# Fitting a helical minibinder to chondroadherin

The site on chondroadherin considered here poses a problem of mixed chemistry. The target, a leucine-rich repeat protein from teleost fish, presents neighbouring strands set with tyrosines, histidines and aliphatic side chains, bordered by loops that carry charges of both signs. A partner must cover the nonpolar surface while accommodating polar groups that would otherwise bond to water. The candidate is a helical minibinder of 79 residues.

Target sequence: KITLHVCILLGLPGVQSQCPSPCHCHGDLQHVICDGVGLKKIPQVSEATRLLNLQRNNLGTVPSMAFSESKGLVSLHMQHCQIREIESQAFKGLKKLVYLYLSNNKISTIKSGAFEDLNMLTYLYLEGNQLSELTKGLFSPMINLFVLQLNNNRLRELQPGTFAGAKDLRWLHMSGNELTTLHPGSLDEVENLAILHLDRNRLSAYPSAAMSKLRVVEELTLGKNPMRTIPDNAFQSFGRYMEKLHLDDMGLEKLSADAFNGVTALKFLYLDNNNLKSLPSTMQLNVDTNMTLFNNPWTCSCQLAPLRKWMDSRQNETDAICESPPPQKGIQIRKSTAFKRCKSEKNNKGKKTKKSRTGRRQ

Starting binder: MSRRERRLKELRRRLAELERRRSGDDEDFVERLKELASEYRDVVSDDEIVVLESLAEKSGVPDAHEVALRLRKFVKSKQ

The predicted pose of the binder on its target:
Amino acid sequence: KITLHVCILLGLPGVQSQCPSPCHCHGDLQHVICDGVGLKKIPQVSEATRLLNLQRNNLGTVPSMAFSESKGLVSLHMQHCQIREIESQAFKGLKKLVYLYLSNNKISTIKSGAFEDLNMLTYLYLEGNQLSELTKGLFSPMINLFVLQLNNNRLRELQPGTFAGAKDLRWLHMSGNELTTLHPGSLDEVENLAILHLDRNRLSAYPSAAMSKLRVVEELTLGKNPMRTIPDNAFQSFGRYMEKLHLDDMGLEKLSADAFNGVTALKFLYLDNNNLKSLPSTMQLNVDTNMTLFNNPWTCSCQLAPLRKWMDSRQNETDAICESPPPQKGIQIRKSTAFKRCKSEKNNKGKKTKKSRTGRRQ
Amino acid sequence: MSRRERRLKELRRRLAELERRRSGDDEDFVERLKELASEYRDVVSDDEIVVLESLAEKSGVPDAHEVALRLRKFVKSKQ
Repeated sequence: KITLHVCILLGLPGVQSQCPSPCHCHGDLQHVICDGVGLKKIPQVSEATRLLNLQRNNLGTVPSMAFSESKGLVSLHMQHCQIREIESQAFKGLKKLVYLYLSNNKISTIKSGAFEDLNMLTYLYLEGNQLSELTKGLFSPMINLFVLQLNNNRLRELQPGTFAGAKDLRWLHMSGNELTTLHPGSLDEVENLAILHLDRNRLSAYPSAAMSKLRVVEELTLGKNPMRTIPDNAFQSFGRYMEKLHLDDMGLEKLSADAFNGVTALKFLYLDNNNLKSLPSTMQLNVDTNMTLFNNPWTCSCQLAPLRKWMDSRQNETDAICESPPPQKGIQIRKSTAFKRCKSEKNNKGKKTKKSRTGRRQ
Repeated sequence: MSRRERRLKELRRRLAELERRRSGDDEDFVERLKELASEYRDVVSDDEIVVLESLAEKSGVPDAHEVALRLRKFVKSKQ
């Protein structure tokens, strides 16, 4: 009977199923681990390989058709590879790919069509790169994408159509970019976002038009953007689901009277490190909401009485200090005597003399 | 969309949430992965085991490759 020599001569799979020389392989070559082994080029692996780990090598570019022999890949790890450019059709053929990790490279260019065939891709990690723009239609193949991490890039704006095709996206992380503008319609294709991180950008105004189609956001981070105001109805379209809202360190001077209209599920509100003197009188302060309030120039007068009442109803509280009026300066809001003689919450201390004994107020 | 497709999308959504909420307790994270794999064993194919292994390896746990191999062994034993 014919032995191993015949298999070699006929080119049968046993001859083609070798682990790349500098790499470590498991599970009949299903896992190929080439972490930090000095690769300069992407190695060829067979379609038996399901996980390919190329992290910590110096690959420079992901060329067109780089994985043409590797059609069985489910997970591809290419973080820390000094990649600058991803060519058109770089991942063509990877129709089973679920996980793509490109974090912490030097990627400034992703060519049009680079993500062709990635219809099963669910997790895309591009954080820690040098991207300044996202080509329209770049994500169009990714009908199953749930997680997109783009934090710590150099993105300046979002255009309509940027996320076309990624309709099921749930987590969009864009912290630490240079965003000045989210154009109207730029998030319309991703209505199902549950987590939207936009902190540490350059947004000088709340992008109401871009946010208007979001319906189920549970966590929104806007901290460390230079926004001085939050307008009426800013969160209305998703407010009944929103549990976490970060508005810290924004130079925030004013929350419009109806800014929190529709916000009914909030568990965490971060307002620390702003320029707030008070909260809107119409804002409903739920005892179950945890707030950070420190480093604001709070005015301790009866207009702030609802906040003091909220603090009194809780056992652990953030250190928030009065900045004014002068007798109260430096005193914790919780300990201030400015609230001893406050009238009912229906009264506005800044508006008086039009009341009568017939009960008219305003 | 089929029932299988719907359950697979649900599993992937829950895996993303588990990764997001990770507190640094390596043993808890791996145990939660096992729980999800068991709950969704009707849709955990060999490809999904690779996804679970990738999440274990990405998590930065000590000896991540060994943890991933133990996770594969656990999931296979439940099929």

All structures and outcomes here are computed, so they express a model's expectation of binding and have not been measured. Each variant makes one substitution in the incumbent, the best design so far, and is compared with it.

## K to H at position 58

Binder K58, in helix 3, lies against the ring of target Y101. Substituting histidine brings a large predicted gain, and this variant becomes the incumbent.

H58 keeps the contact with target Y101 and adds target Y125. At the other end of the helix, binder D46, I49 and V50 settle against target L29, while in helix 1 R12 gives up a hydrogen bond to target T122. A compact ring plausibly suits the paired tyrosines better than a flexible lysine does, though the distant contacts may also contribute.

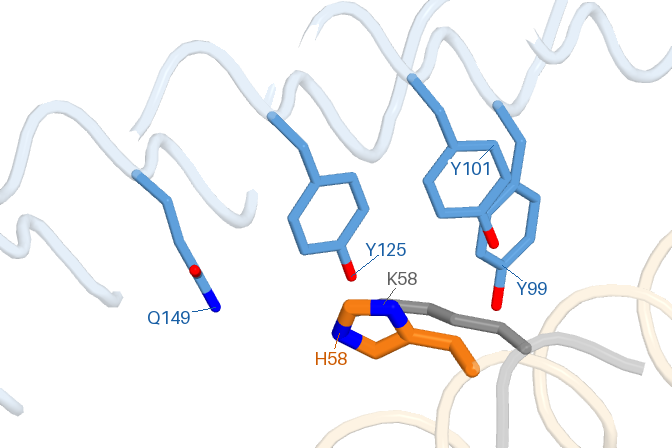
K to H at position 58, with the old side chain in gray, the new one in orange, and target Y99, Y101, Y125 and Q149 in blue. Throughout, dashed lines are the polar contacts of just the one model drawn; a bond that most other predictions lack is treated as absent in the text.

## A to V at position 37

Binder A37 belongs to helix 2 and makes no lasting contact with the target. With valine in its place, predicted binding is essentially unchanged, and the incumbent keeps alanine. V37 also stays clear of the target, which probably explains why its extra bulk matters so little.

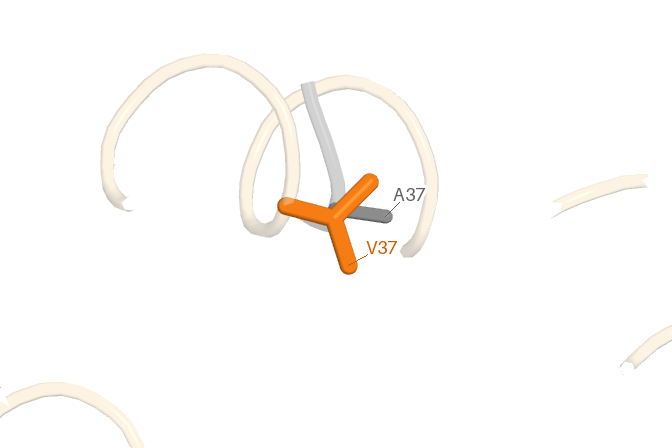
A to V at position 37, with no target residue near enough to be drawn.

## H to N at position 58

The incumbent's H58 rests on target Y101 and Y125. Replacing it with asparagine is predicted to impair binding severely, so histidine stays.

N58 forms hydrogen bonds to target Q55 and Q79 and touches target H77 and Y101, but no longer meets Y125. Binder R20 also loses target I195. Among lysine, histidine and asparagine, only histidine engages both tyrosines, which suggests that ring contact is worth more here than added hydrogen bonds.

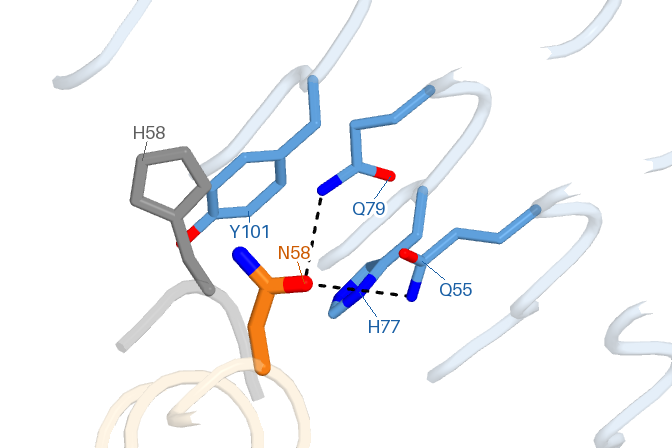
H to N at position 58 beside target Q55, H77, Q79 and Y101, with the old binder superimposed on the new pose.

## D to G at position 47

Binder D47, early in helix 3, forms a salt bridge with target R50 and leans on target V74. The predicted effect of glycine is strongly negative, and the substitution is dropped.

The variant cannot be placed reliably on the target, so its contacts are unknown. Glycine removes the carboxylate and tends to destabilize helices, and either effect could account for the loss.

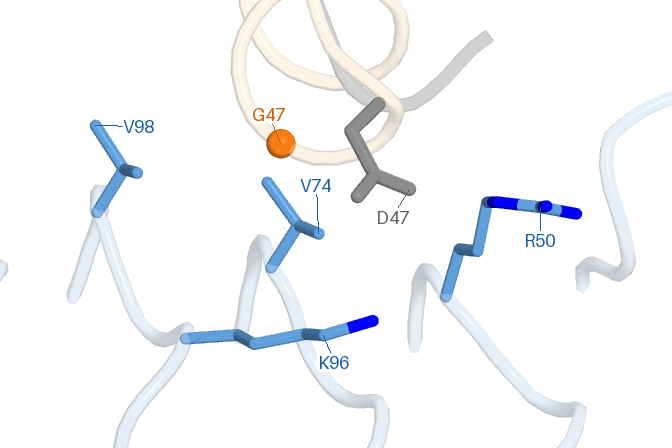
D to G at position 47, with the variant superimposed on the earlier pose near target R50, V74, K96 and V98.

## R to N at position 20

From helix 1, binder R20 stretches across target W171 and I195 to a salt bridge with target E219, close to the like charge of target K244. Asparagine is expected to hurt badly, and arginine is retained.

N20 still touches target W171 and bonds to target Q149, but falls short of I195 and E219. Binder R21 takes over the salt bridge, while helix 3 loses its contacts with target L29. The replacement ion pair apparently cannot make up for a side chain that supplies both charge and a long nonpolar stem.

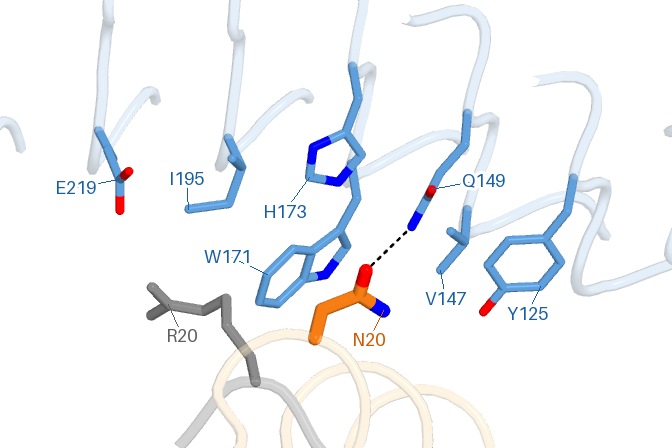
R to N at position 20, among target residues including Q149, W171, I195 and E219.

## E to D at position 57

Binder E57, in helix 3, only grazes target N53, Q55 and H77. Shortening it to aspartate gives a predicted loss, and the incumbent stands.

D57 has no persistent partner on the target, and binder D46 and I49 part from target L29. Since the charge is conserved, the likely cause is shorter reach or aspartate's weaker preference for helices.

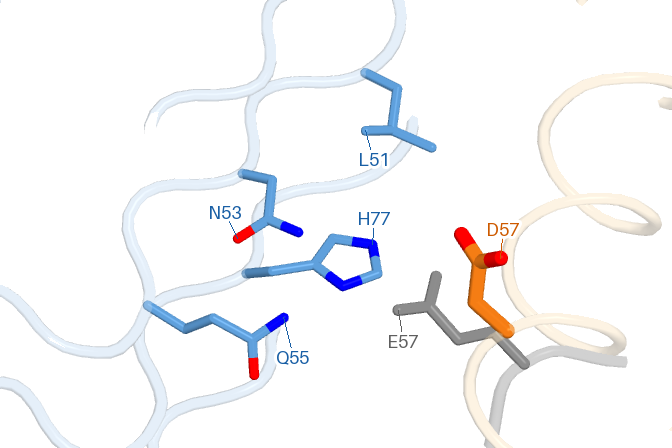
E to D at position 57, facing target L51, N53, Q55 and H77.

## L to F at position 15

Binder L15, in helix 1, makes glancing contact with target Y123. Phenylalanine is predicted to improve binding and joins H58 in a new incumbent.

F15 itself still only brushes that tyrosine. The changes lie in helix 3: binder V51 and L55 now meet target Y123, and binder D46 meets target R50, while binder V50 leaves target V74 and binder S54 loses a backbone hydrogen bond with target Y101. The larger side chain may act indirectly, by adjusting how the helices sit on the strands.

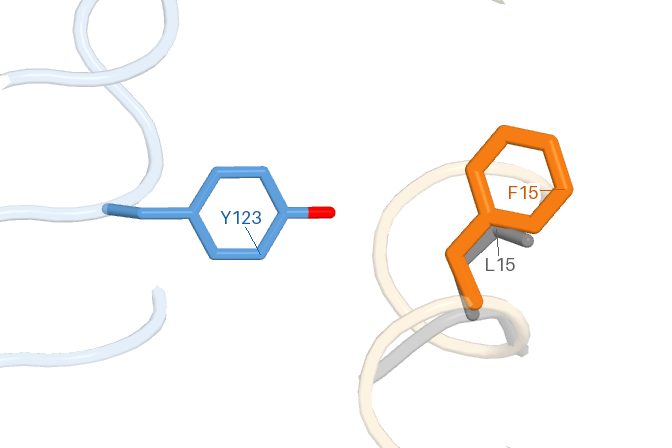
L to F at position 15, next to target Y123.

## F to Y at position 15

Binder F15 sits at the fringe of target Y123, and tyrosine adds just a hydroxyl to its ring. The predicted effect is negative, so phenylalanine remains.

Y15 touches the target just as lightly. Binder V51, however, trades target Y123 for Y99, and binder S54 loses its hydrogen bond to target H77. Taken with leucine, this suggests that a large, wholly nonpolar ring best supports the neighbouring contacts.

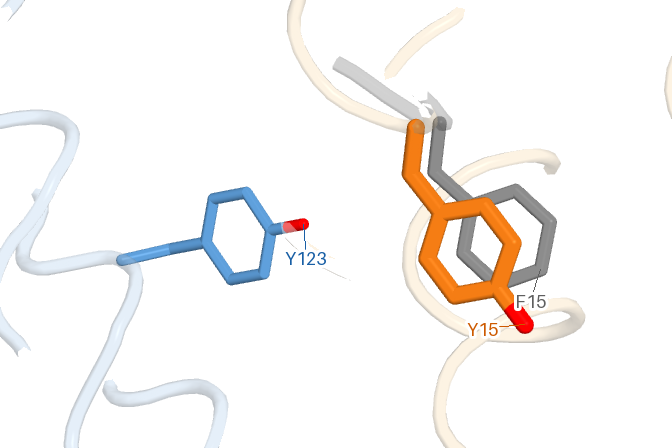
F to Y at position 15, next to target Y123.

## S to T at position 54

In the middle of helix 3, binder S54 forms hydrogen bonds to target S75 and H77 and lies against target Y99. Threonine is expected to hurt and is not carried forward.

T54 keeps the bond to target S75 and touches target Y99 and Y101, but the bond to H77 disappears. Binder V51 and L55 both lose target Y123, and L55 also loses Y99. The added methyl group probably crowds a close approach between helix and strands.

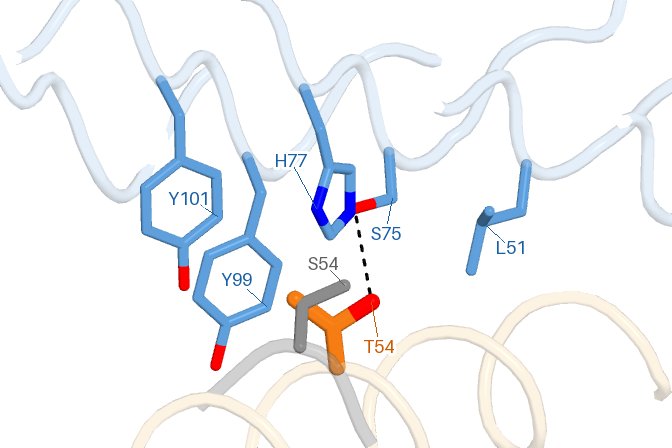
S to T at position 54, surrounded by target L51, S75, H77, Y99 and Y101.

## E to Y at position 53

Binder E53, in helix 3, rests against target H31 and shares a hydrogen bond with it. A large predicted loss follows the change to tyrosine, leaving the incumbent in place.

Y53 spreads over target H31, I33 and L51 without making that bond. Binder D46, I49 and V50 separate from target L29, and binder E57 approaches the like charge of target D35. The ring seems to gain local contact at the expense of the helix's overall fit.

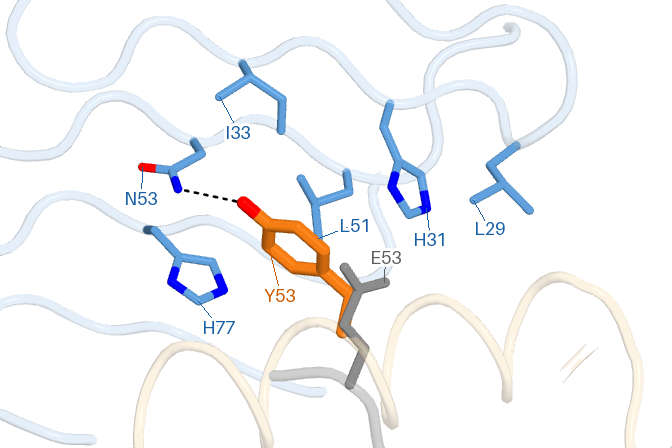
E to Y at position 53, near target residues including L29, H31, I33 and L51.

## E to D at position 53

Aspartate preserves the charge of binder E53, the partner of target H31, on a chain one methylene shorter. It is predicted to impair binding sharply, and glutamate is kept.

D53 both touches and bonds to target H31, so its own contacts do not explain the result. Nearby, binder D46 and I49 lose target L29, as they do with tyrosine. Glutamate may have the length needed to reach the histidine without displacing the start of helix 3.

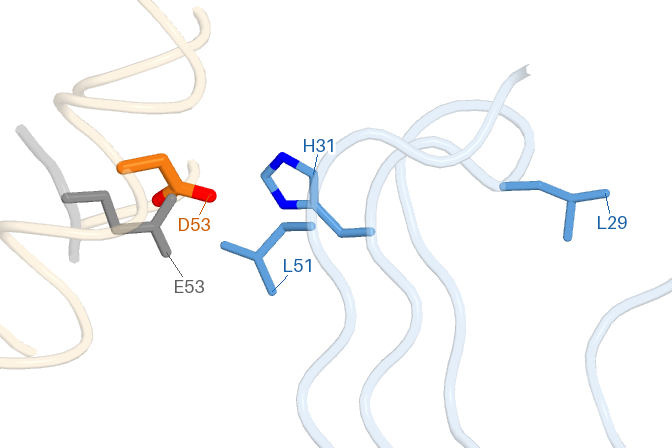
E to D at position 53, near target L29, H31 and L51.

## V to T at position 50

Binder V50, in helix 3, nestles among target L29, H31, R50 and L51. The predicted effect of threonine is neutral, and the incumbent retains valine.

T50 exchanges target L29 for V74 and gains a hydrogen bond to target H31, while binder H65 loses its own bond to that histidine. Similar branched shapes and offsetting contacts probably explain the tolerance.

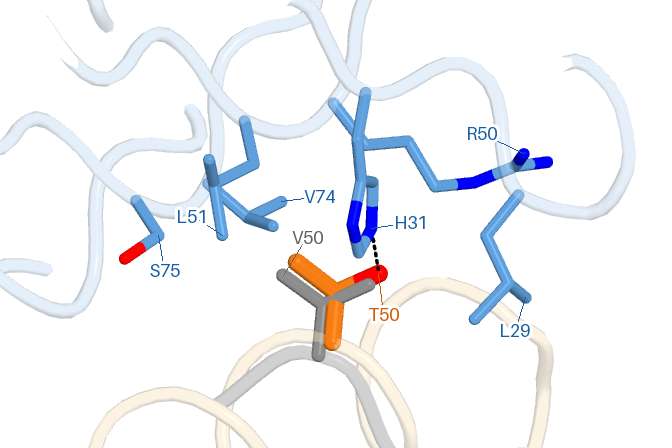
V to T at position 50, among target L29, H31, R50, L51, V74 and S75.

## S to L at position 54

Binder S54 offers a small hydroxyl to target S75 and H77, beside target Y99. Leucine is expected to hurt greatly, and serine stays.

No dependable arrangement of the complex emerges. Leucine is bulkier than threonine and lacks a hydroxyl, so the results together are consistent with a tight, polar niche.

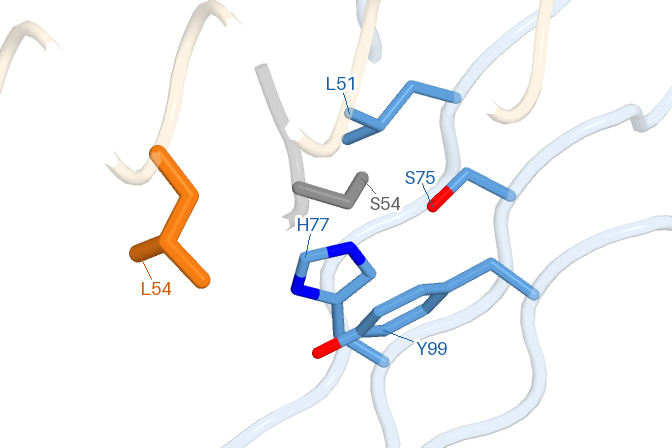
S to L at position 54, with the variant superimposed on the earlier pose near target L51, S75, H77 and Y99.

## K to H at position 9

Binder K9, in helix 1, makes a salt bridge with target D168 and a hydrogen bond to target N144. Histidine produces a large predicted loss and is not adopted.

The binder shifts to a different pose, in which H9 lies against target F146 and both polar interactions are gone. Histidine is shorter than lysine and mostly uncharged at neutral pH, so it probably cannot anchor the helix to these loops.

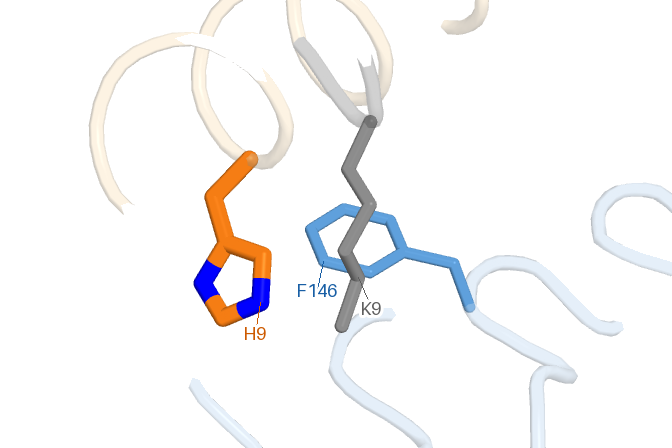
K to H at position 9 beside target F146, with the old binder superimposed on the new pose.

## The resulting design

The best design overall combines K to H at position 58 with L to F at position 15. It shows a large predicted gain over the start, and its interface is modelled with confidence.

Final binder: MSRRERRLKELRRRFAELERRRSGDDEDFVERLKELASEYRDVVSDDEIVVLESLAEHSGVPDAHEVALRLRKFVKSKQ

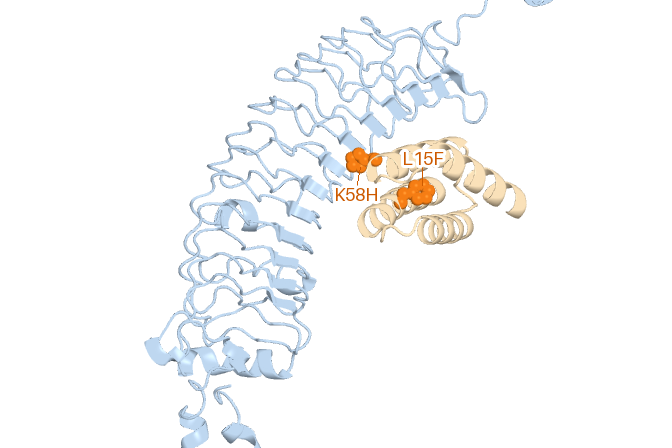
The whole final complex, with the target in pale blue, the binder in pale orange, and the substituted side chains F15 and H58 as orange spheres.

## What the site asks of a binder

The predictions favor a closely seated helix 3, flanked by long basic side chains on helix 1: lysine at position 9 for target D168 and N144, and arginine at 20 for target W171, I195 and E219. A nonpolar ring at binder position 15 appears to help indirectly.

Along helix 3, they favor aspartate at 47 for target R50 and K96, glutamate at 53 for target H31, serine at 54 for target S75 and H77, and histidine at 58 for target Y101 and Y125. Binder position 50 accepts valine or threonine. Binder I49, V51 and L55 add nonpolar contact, and H65, L69 and R72 of helix 4 cover the patch around target D28, L29 and H31, though these positions are untested.

The changes to avoid, according to the predictions, are removing the charges at binder positions 9, 20 and 47, shortening the glutamates at 53 and 57, enlarging 53 or 54, giving up the ring at 58, and adding a hydroxyl at 15. A new local contact is not expected to help if it unseats the rest of the helix.